Biochemist: A phenylalanine on one of the target's helices stands out at this site. The target is a response regulator from an Anaerolineae bacterium, possibly just one domain, and the design is a 66-residue minibinder.

Target: MRTYIVTDQPQLQSAIQFLLDHQPHFSVVDSIDQKNFILPQIEAAPPELILLDWDMLGQATIELLEMLSLLEEQPKVLVFSLRPEVERVALQAGANVFICKSDSPEKLVKVLRKLIEPEIQP

Starting binder: SIEEEADKLEKQIEKLIKEIKKKGIKSEKAAQIAYAANILIVIAKEGGAVDLEKFRKYRDELEEFL

Computed backbone of the complex, before any changes:
Amino acid sequence: MRTYIVTDQPQLQSAIQFLLDHQPHFSVVDSIDQKNFILPQIEAAPPELILLDWDMLGQATIELLEMLSLLEEQPKVLVFSLRPEVERVALQAGANVFICKSDSPEKLVKVLRKLIEPEIQP
Amino acid sequence: SIEEEADKLEKQIEKLIKEIKKKGIKSEKAAQIAYAANILIVIAKEGGAVDLEKFRKYRDELEEFL
Repeated sequence: MRTYIVTDQPQLQSAIQFLLDHQPHFSVVDSIDQKNFILPQIEAAPPELILLDWDMLGQATIELLEMLSLLEEQPKVLVFSLRPEVERVALQAGANVFICKSDSPEKLVKVLRKLIEPEIQP
Repeated sequence: SIEEEADKLEKQIEKLIKEIKKKGIKSEKAAQIAYAANILIVIAKEGGAVDLEKFRKYRDELEEFL
């Protein structure tokens, strides 16, 4: 799963990269740390998964999620934030999952693994 | 001060993580500890609570991989 990391915190980018290097089926192919480069890069080379730091963009994250929902091939989006109250807004705007940054790394790994599992309908 | 001690511990943690990566140590546990430690750094930089005990714990745990 081709993955973009979108955060302006280099410590967080490095930590997520290191964590994903130990997870099968994930490949971090880009990291974006500037607001102006997010949409151009997604349009030039569409990812399959975006790890999106809400605390980088604040409310502008909603507009980004809405624009991503208009793509023909929509990436899966995991939003993460220090603010647990963001979960409802992020999901309503189109995020597939939400993680609080203070949640355990094991929870992040579990959620990421669920994103690559196909939904099974009875 | 708490802020000065946190900044010192942050720099120690960053150095340890760089050395773990340079040595090619492939450990999911080390990556998970590095993630948790970097979250504490982010919390401190954004004006949140500073938990020096956890900073020291993660520093010591990361050092054990070297």

Structural biologist: That is the target's Phe18, which the binder meets mainly with its two helices. Every structure and outcome here is computed, and none is measured.

Biochemist: The first trial makes K21R and Y35W in the binder. Lys21 touches the target's Phe18 and hydrogen-bonds to its Ser14 backbone, while Tyr35 lies against its Ala15, Ile16, Pro105 and Leu108. How does the variant compare?

Structural biologist: It is predicted to underperform the start badly, with no reliable placement. Tryptophan may be too bulky for that hydrophobic patch, but Arg21 could also be responsible.

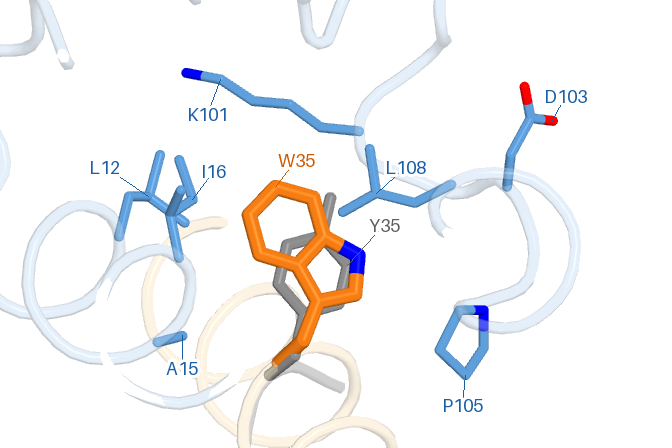
Y35W near the target's Ala15, Ile16, Pro105 and Leu108, with the old side chain gray, the new one orange and target residues blue. Each close-up shows one of several predicted models, with close polar atoms joined by dashes; some don't hold up in repeat predictions, and the text doesn't count them.

Biochemist: Glu14 only grazes the target's Gln11. Does E14K, with Y35F, reduce binding?

Structural biologist: Yes, predicted binding falls sharply, and the pose is uncertain. The charge reversal and the lost hydroxyl cannot be judged separately.

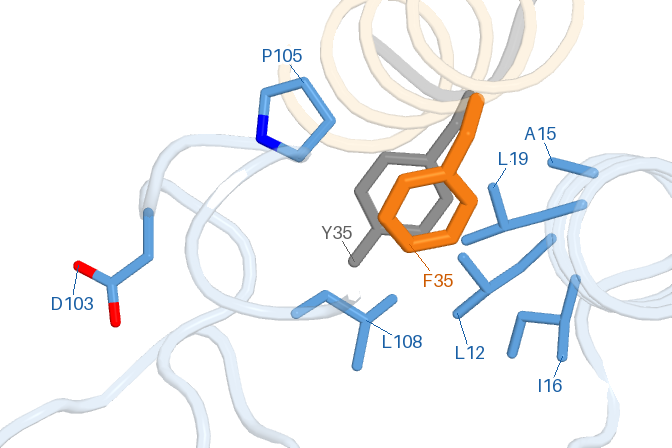
Y35F beside the target's Ala15, Ile16, Pro105 and Leu108.

Biochemist: Ile20 rests on the target's Phe18, and Glu46 on its Leu82, near the like charge of Asp55. Is binding preserved, improved or reduced after I20T and E46D?

Structural biologist: Reduced, in the prediction, with no dependable pose. Threonine may offer the aromatic ring too little hydrophobic surface.

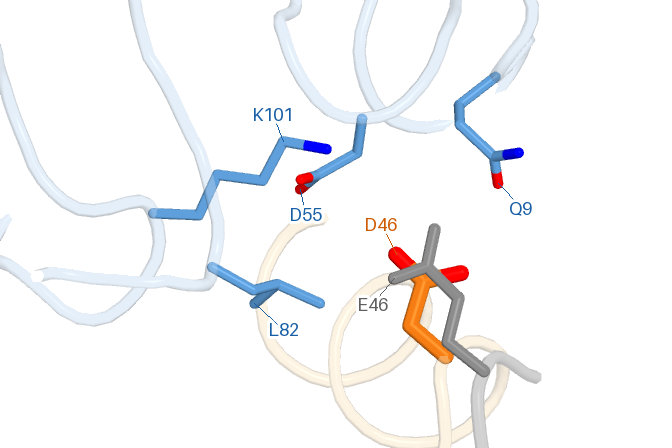
E46D near the target's Asp55, Leu82 and Lys101.

Biochemist: Asn38 sits against the target's Gln11 and Ala15. How does N38L with Y35F compare in affinity?

Structural biologist: Its predicted affinity falls short, again without a trustworthy pose. Every variant replacing Tyr35 has lost ground, which suggests the tyrosine matters, though it never changes alone.

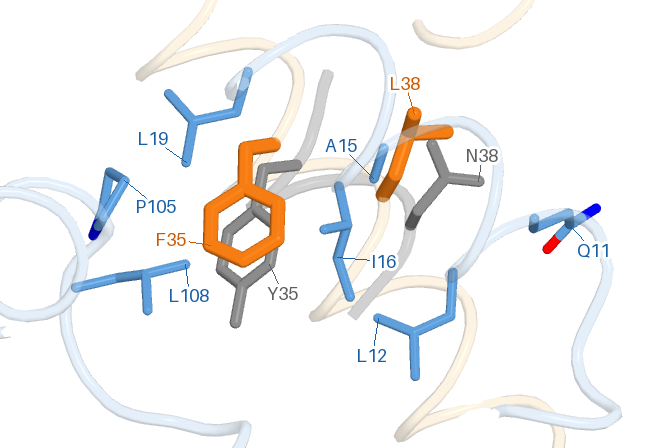
Y35F and N38L with the target's Gln11, Ala15, Pro105 and Leu108.

Biochemist: Glu28 hydrogen-bonds to the target's Gln23 and forms a salt bridge with its Arg113. Would E28N disrupt binding?

Structural biologist: Yes, severely, by prediction, and no clear pose emerges. Shorter, neutral asparagine probably cannot maintain those links.

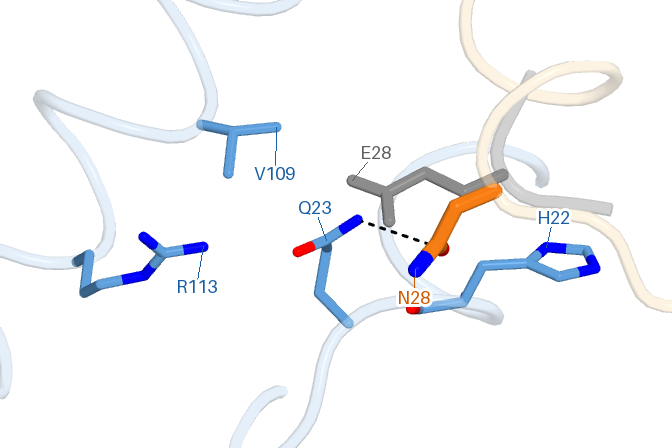
E28N near the target's His22, Gln23 and Arg113.

Biochemist: Ile39 contacts the target's Lys101, and Ile43 its Leu82. What do I39V and I43L do?

Structural biologist: They probably underperform the running best, still the starting design. With the pose unresolved, I can only suspect that these conservative substitutions loosen the fit.

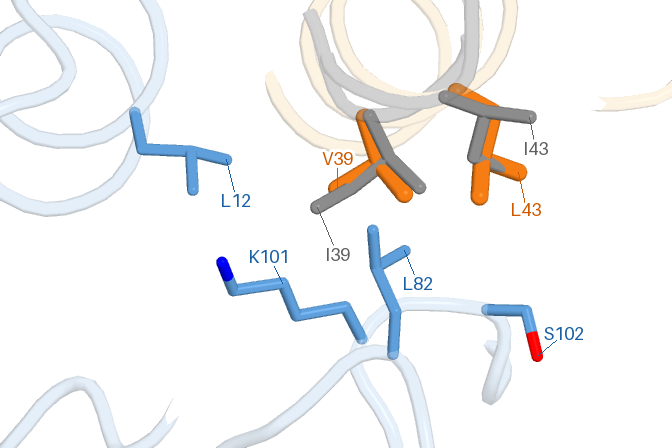
I39V and I43L near the target's Leu12, Leu82, Lys101 and Ser102.

Biochemist: Gln32 lies against the target's Pro105 and Glu106. Does Q32K reduce binding?

Structural biologist: No, it increases predicted binding and becomes the running best. Lysine keeps both contacts, although Tyr35 loses the target's Ile16. A positive charge near Glu106 plausibly helps, even without a modelled salt bridge.

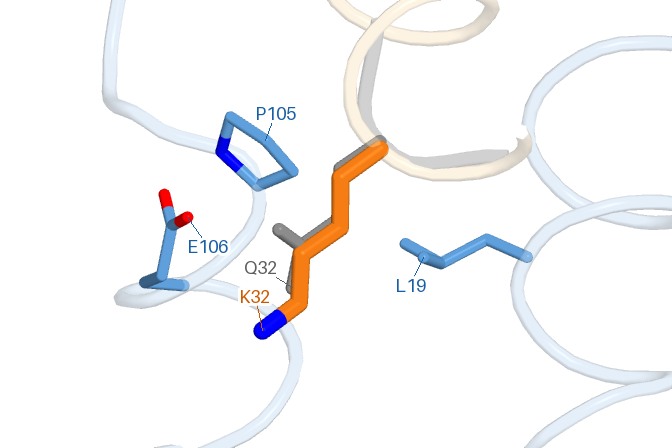
Q32K beside the target's Leu19, Pro105 and Glu106.

Biochemist: Back to Glu46, by the target's Leu82 and Asp55. Where does E46D alone leave binding?

Structural biologist: Preserved, as predicted, and the substitution is not kept. Aspartate only brushes the target's Gln9 and Leu82, so glutamate seems to contribute little at this stage. That points toward I20T in the earlier pair.

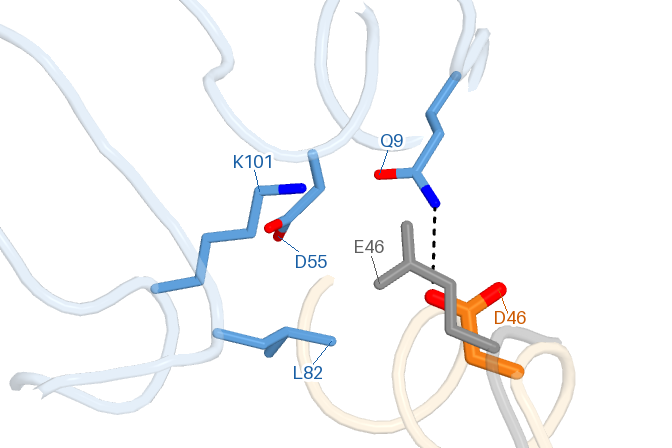
E46D with the target's Gln9, Asp55, Leu82 and Lys101.

Biochemist: Ser27's backbone hydrogen-bonds to the target's His22. Glu28 now touches that histidine and still bonds to Gln23. How do S27M and E28V compare?

Structural biologist: They fall short in predicted affinity. Both bonds go, though Val28 still touches His22 and the binder's Lys26 takes up a backbone bond to it. Losing polar contacts at this edge may be the cost.

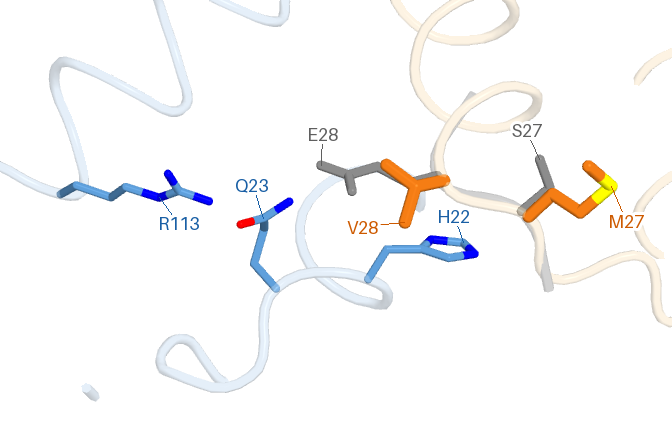
S27M and E28V near the target's His22, Gln23 and Arg113.

Biochemist: Asn38 still meets the target's Gln11 and Ala15, while Gly47 has no lasting contact. Would N38L with G47S disrupt binding?

Structural biologist: No, predicted binding is greatly enhanced, and both carry forward. Leu38 adds the target's Ser14, while Ser47 skims its Leu82. Val42 gains the target's Gln11 and Leu12, and Ile43 its Ser102, though Ala31, Ile39 and Glu46 lose some packing. Leucine may bury this helix face better than asparagine, and serine may steady the binder's helix, but neither is isolated.

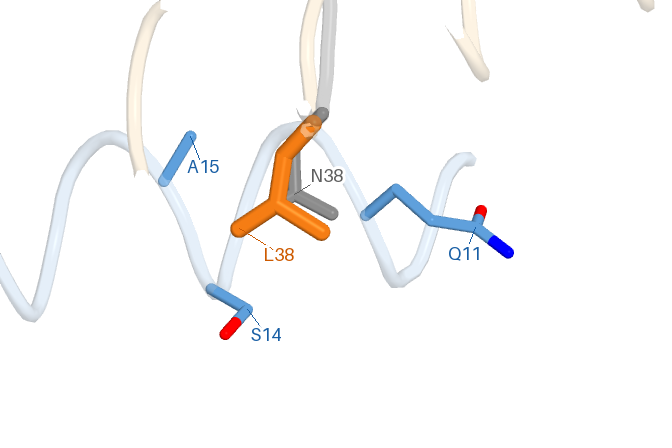
N38L against the target's Gln11, Ser14 and Ala15.

Biochemist: Glu14 now hydrogen-bonds to the target's Gln11. Glu46 forms a salt bridge with its Lys101, near Asp53 and Asp55. What about E14R with E46D?

Structural biologist: They probably underperform the running best by a wide margin. Arg14 scarcely reaches Gln11, and Asp46 rests on the target's Leu82 without the bridge. Aspartate was tolerated before that bridge formed, so either loss could matter now.

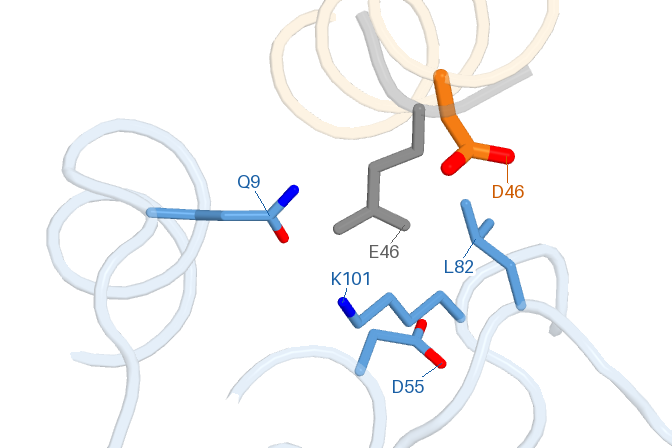
E46D among the target's Gln9, Asp55, Leu82 and Lys101.

Biochemist: Do S27Q and E46L, at the backbone bond to the target's His22 and the bridge to its Lys101, reduce binding?

Structural biologist: Yes, greatly, in the model. The binder adopts a different pose, with Gln27 out of steady contact and Leu46 against the target's Val109. Those two polar links may help position it.

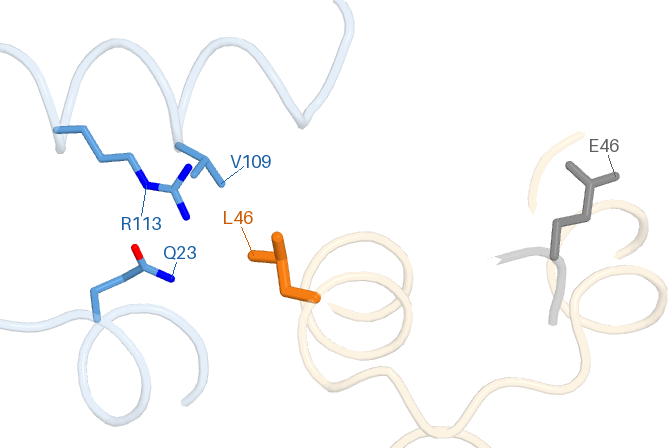
E46L near the target's Gln23, Val109 and Arg113, with the old binder laid onto the new pose.

Biochemist: Lys26 only grazes the target's His22, and Ile39 its Leu12 and Lys101. Is binding preserved, improved or reduced after K26L and I39M?

Structural biologist: Improved, by prediction, and both are kept. Leu26 covers the target's Phe18 and makes a backbone bond to His22, while Met39 settles against Leu12 and Lys101. Leu38 also reaches Phe18, and Lys45 bonds to the target's Gln11, although Lys21, Ala31 and Lys32 each lose a contact. Better hydrophobic coverage at both sites is the likely reason.

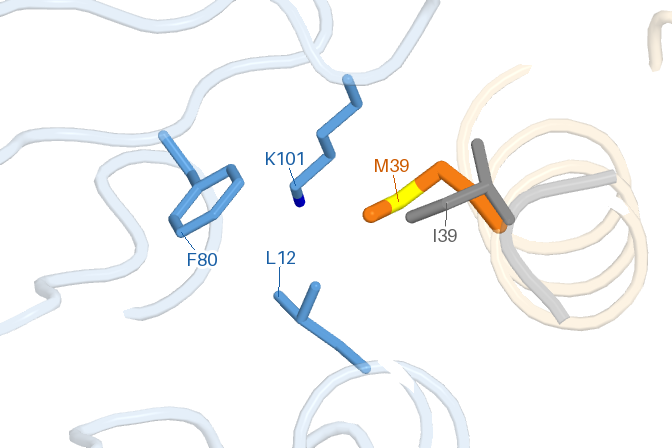
I39M beside the target's Leu12, Phe80 and Lys101.

Biochemist: Lys21 rests on the target's Phe18, and Glu28 still engages its His22 and Gln23. How do K21Q and E28Q compare?

Structural biologist: They closely match the running best in predicted affinity and are not adopted. The Phe18 and His22 contacts persist, while the Gln23 bond goes. Neither charge seems essential by now, perhaps because glutamine retains enough length for packing.

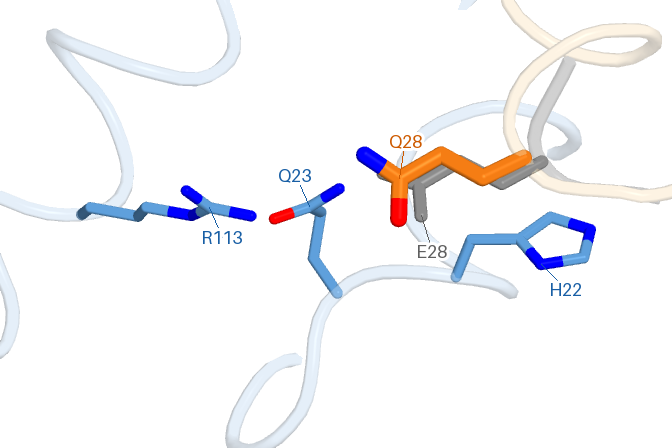
E28Q near the target's His22, Gln23 and Arg113.

Biochemist: Would E14V and E46F, at the bond to the target's Gln11 and the bridge to its Lys101, disrupt binding?

Structural biologist: Yes, predicted binding suffers. Val14 loses steady contact, Phe46 lies against the target's Gln9 and Leu82, and Ile41, Val42 and Ile43 each shed a contact. The added bulk apparently cannot replace the polar links.

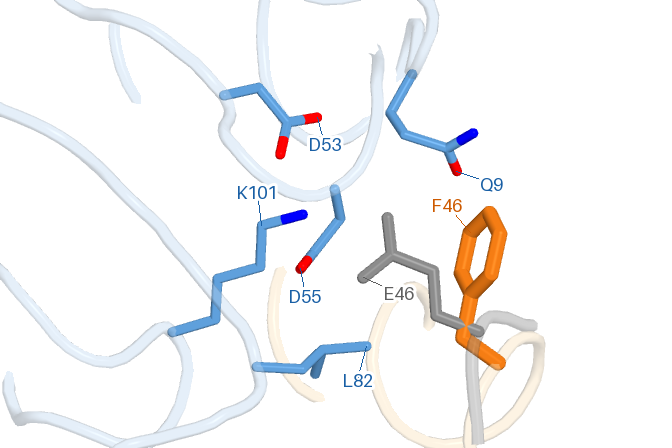
E46F among the target's Gln9, Asp55, Leu82 and Lys101.

Biochemist: Leu38 spans the target's Gln11, Ser14, Ala15 and Phe18. What does L38K do, paired with E46Q at the salt bridge?

Structural biologist: It probably underperforms the running best. Lys38 keeps those contacts and adds hydrogen bonds to Gln11 and Ser14, but Lys45 loses its own to Gln11. Gln46 hydrogen-bonds to the target's Lys101. Partly burying a charge, or giving up the bridge, may outweigh the new bonds.

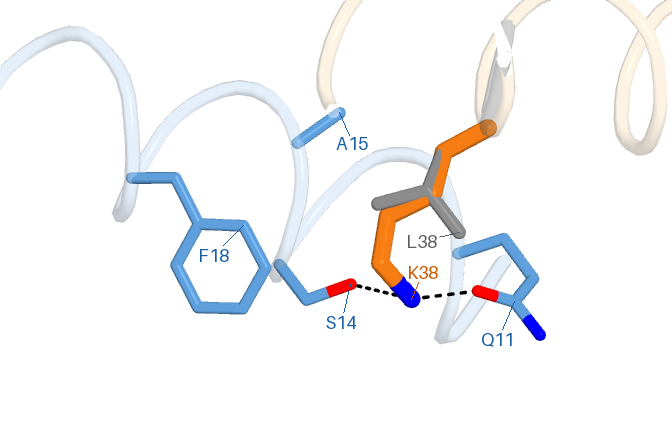
L38K against the target's Gln11, Ser14, Ala15 and Phe18.

Biochemist: Lys21 touches the target's Phe18, and Met39 its Leu12 and Lys101. Do K21Y and M39G reduce binding?

Structural biologist: Yes, predicted binding drops. Tyr21 keeps Phe18, but Gly39 makes no lasting contact and Ile43 loses Lys101. Glycine probably leaves a gap and may weaken the helix.

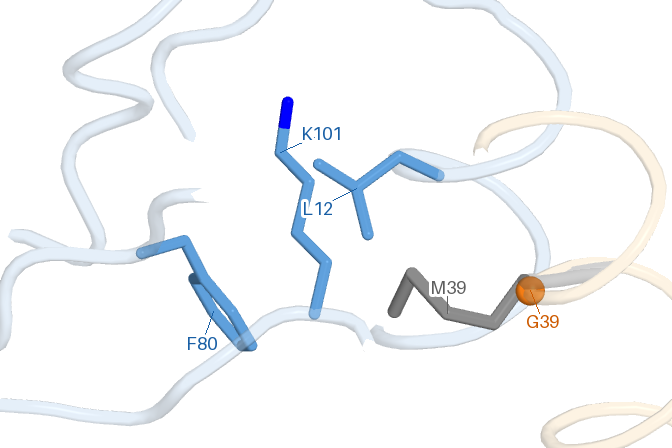
M39G near the target's Leu12, Phe80 and Lys101.

Biochemist: Lys45 hydrogen-bonds to the target's Gln11, and Ser47 skims its Leu82. Where do K45Q and S47M leave binding?

Structural biologist: Much reduced, in the prediction. Gln45 loses the bond, and although Met47 presses against Leu82, Val42 loses the target's Gln9 and Ile43 its Lys101. The larger side chain may push this end of the helix out of place.

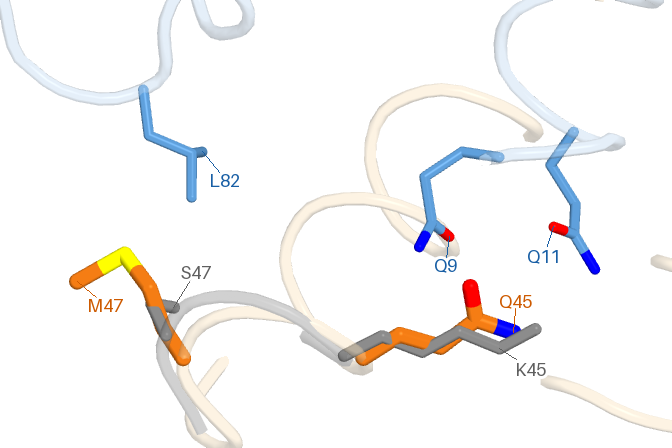
K45Q and S47M near the target's Gln9, Gln11 and Leu82.

Biochemist: Which design is best overall?

Structural biologist: The one carrying K26L, Q32K, N38L, I39M and G47S. It is predicted to bind far better than the start, with a confidently modelled interface.

Final binder: SIEEEADKLEKQIEKLIKEIKKKGILSEKAAKIAYAALMLIVIAKESGAVDLEKFRKYRDELEEFL

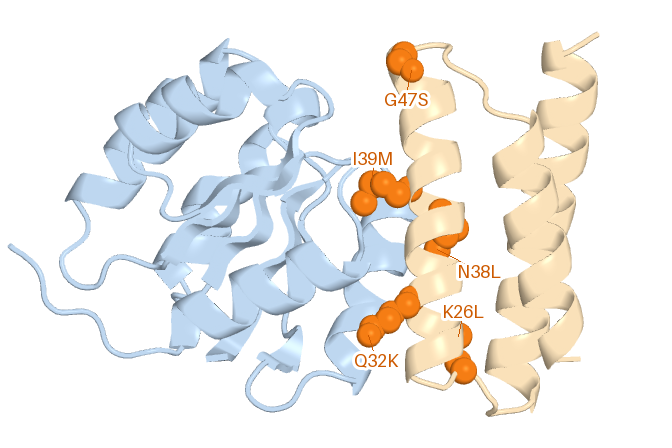
The final complex, with the target pale blue, the binder pale orange and side chains that differ from the start as orange spheres.

Biochemist: What does this target want from a binder?

Structural biologist: The predictions favor hydrophobic cover for the target's Phe18, supplied by the binder's Ile17, Leu26, Ala31 and Leu38. They favor Tyr35 against the target's Ala15, Leu19, Pro105 and Leu108, and Met39, Val42 and Ile43 across the patch around its Leu12, Leu82 and Lys101. At the rim, they favor the binder's Lys32, Glu14 and Lys45 bonding to the target's Gln11, and Glu46 pairing with its Lys101. Binder position 28 seems to need a long polar side chain, and 47 a small one.

They argue against replacing Tyr35, shrinking position 39, placing a charge at 38, or making 14 and 46 hydrophobic. Those warnings rest on paired substitutions, so each is an inference.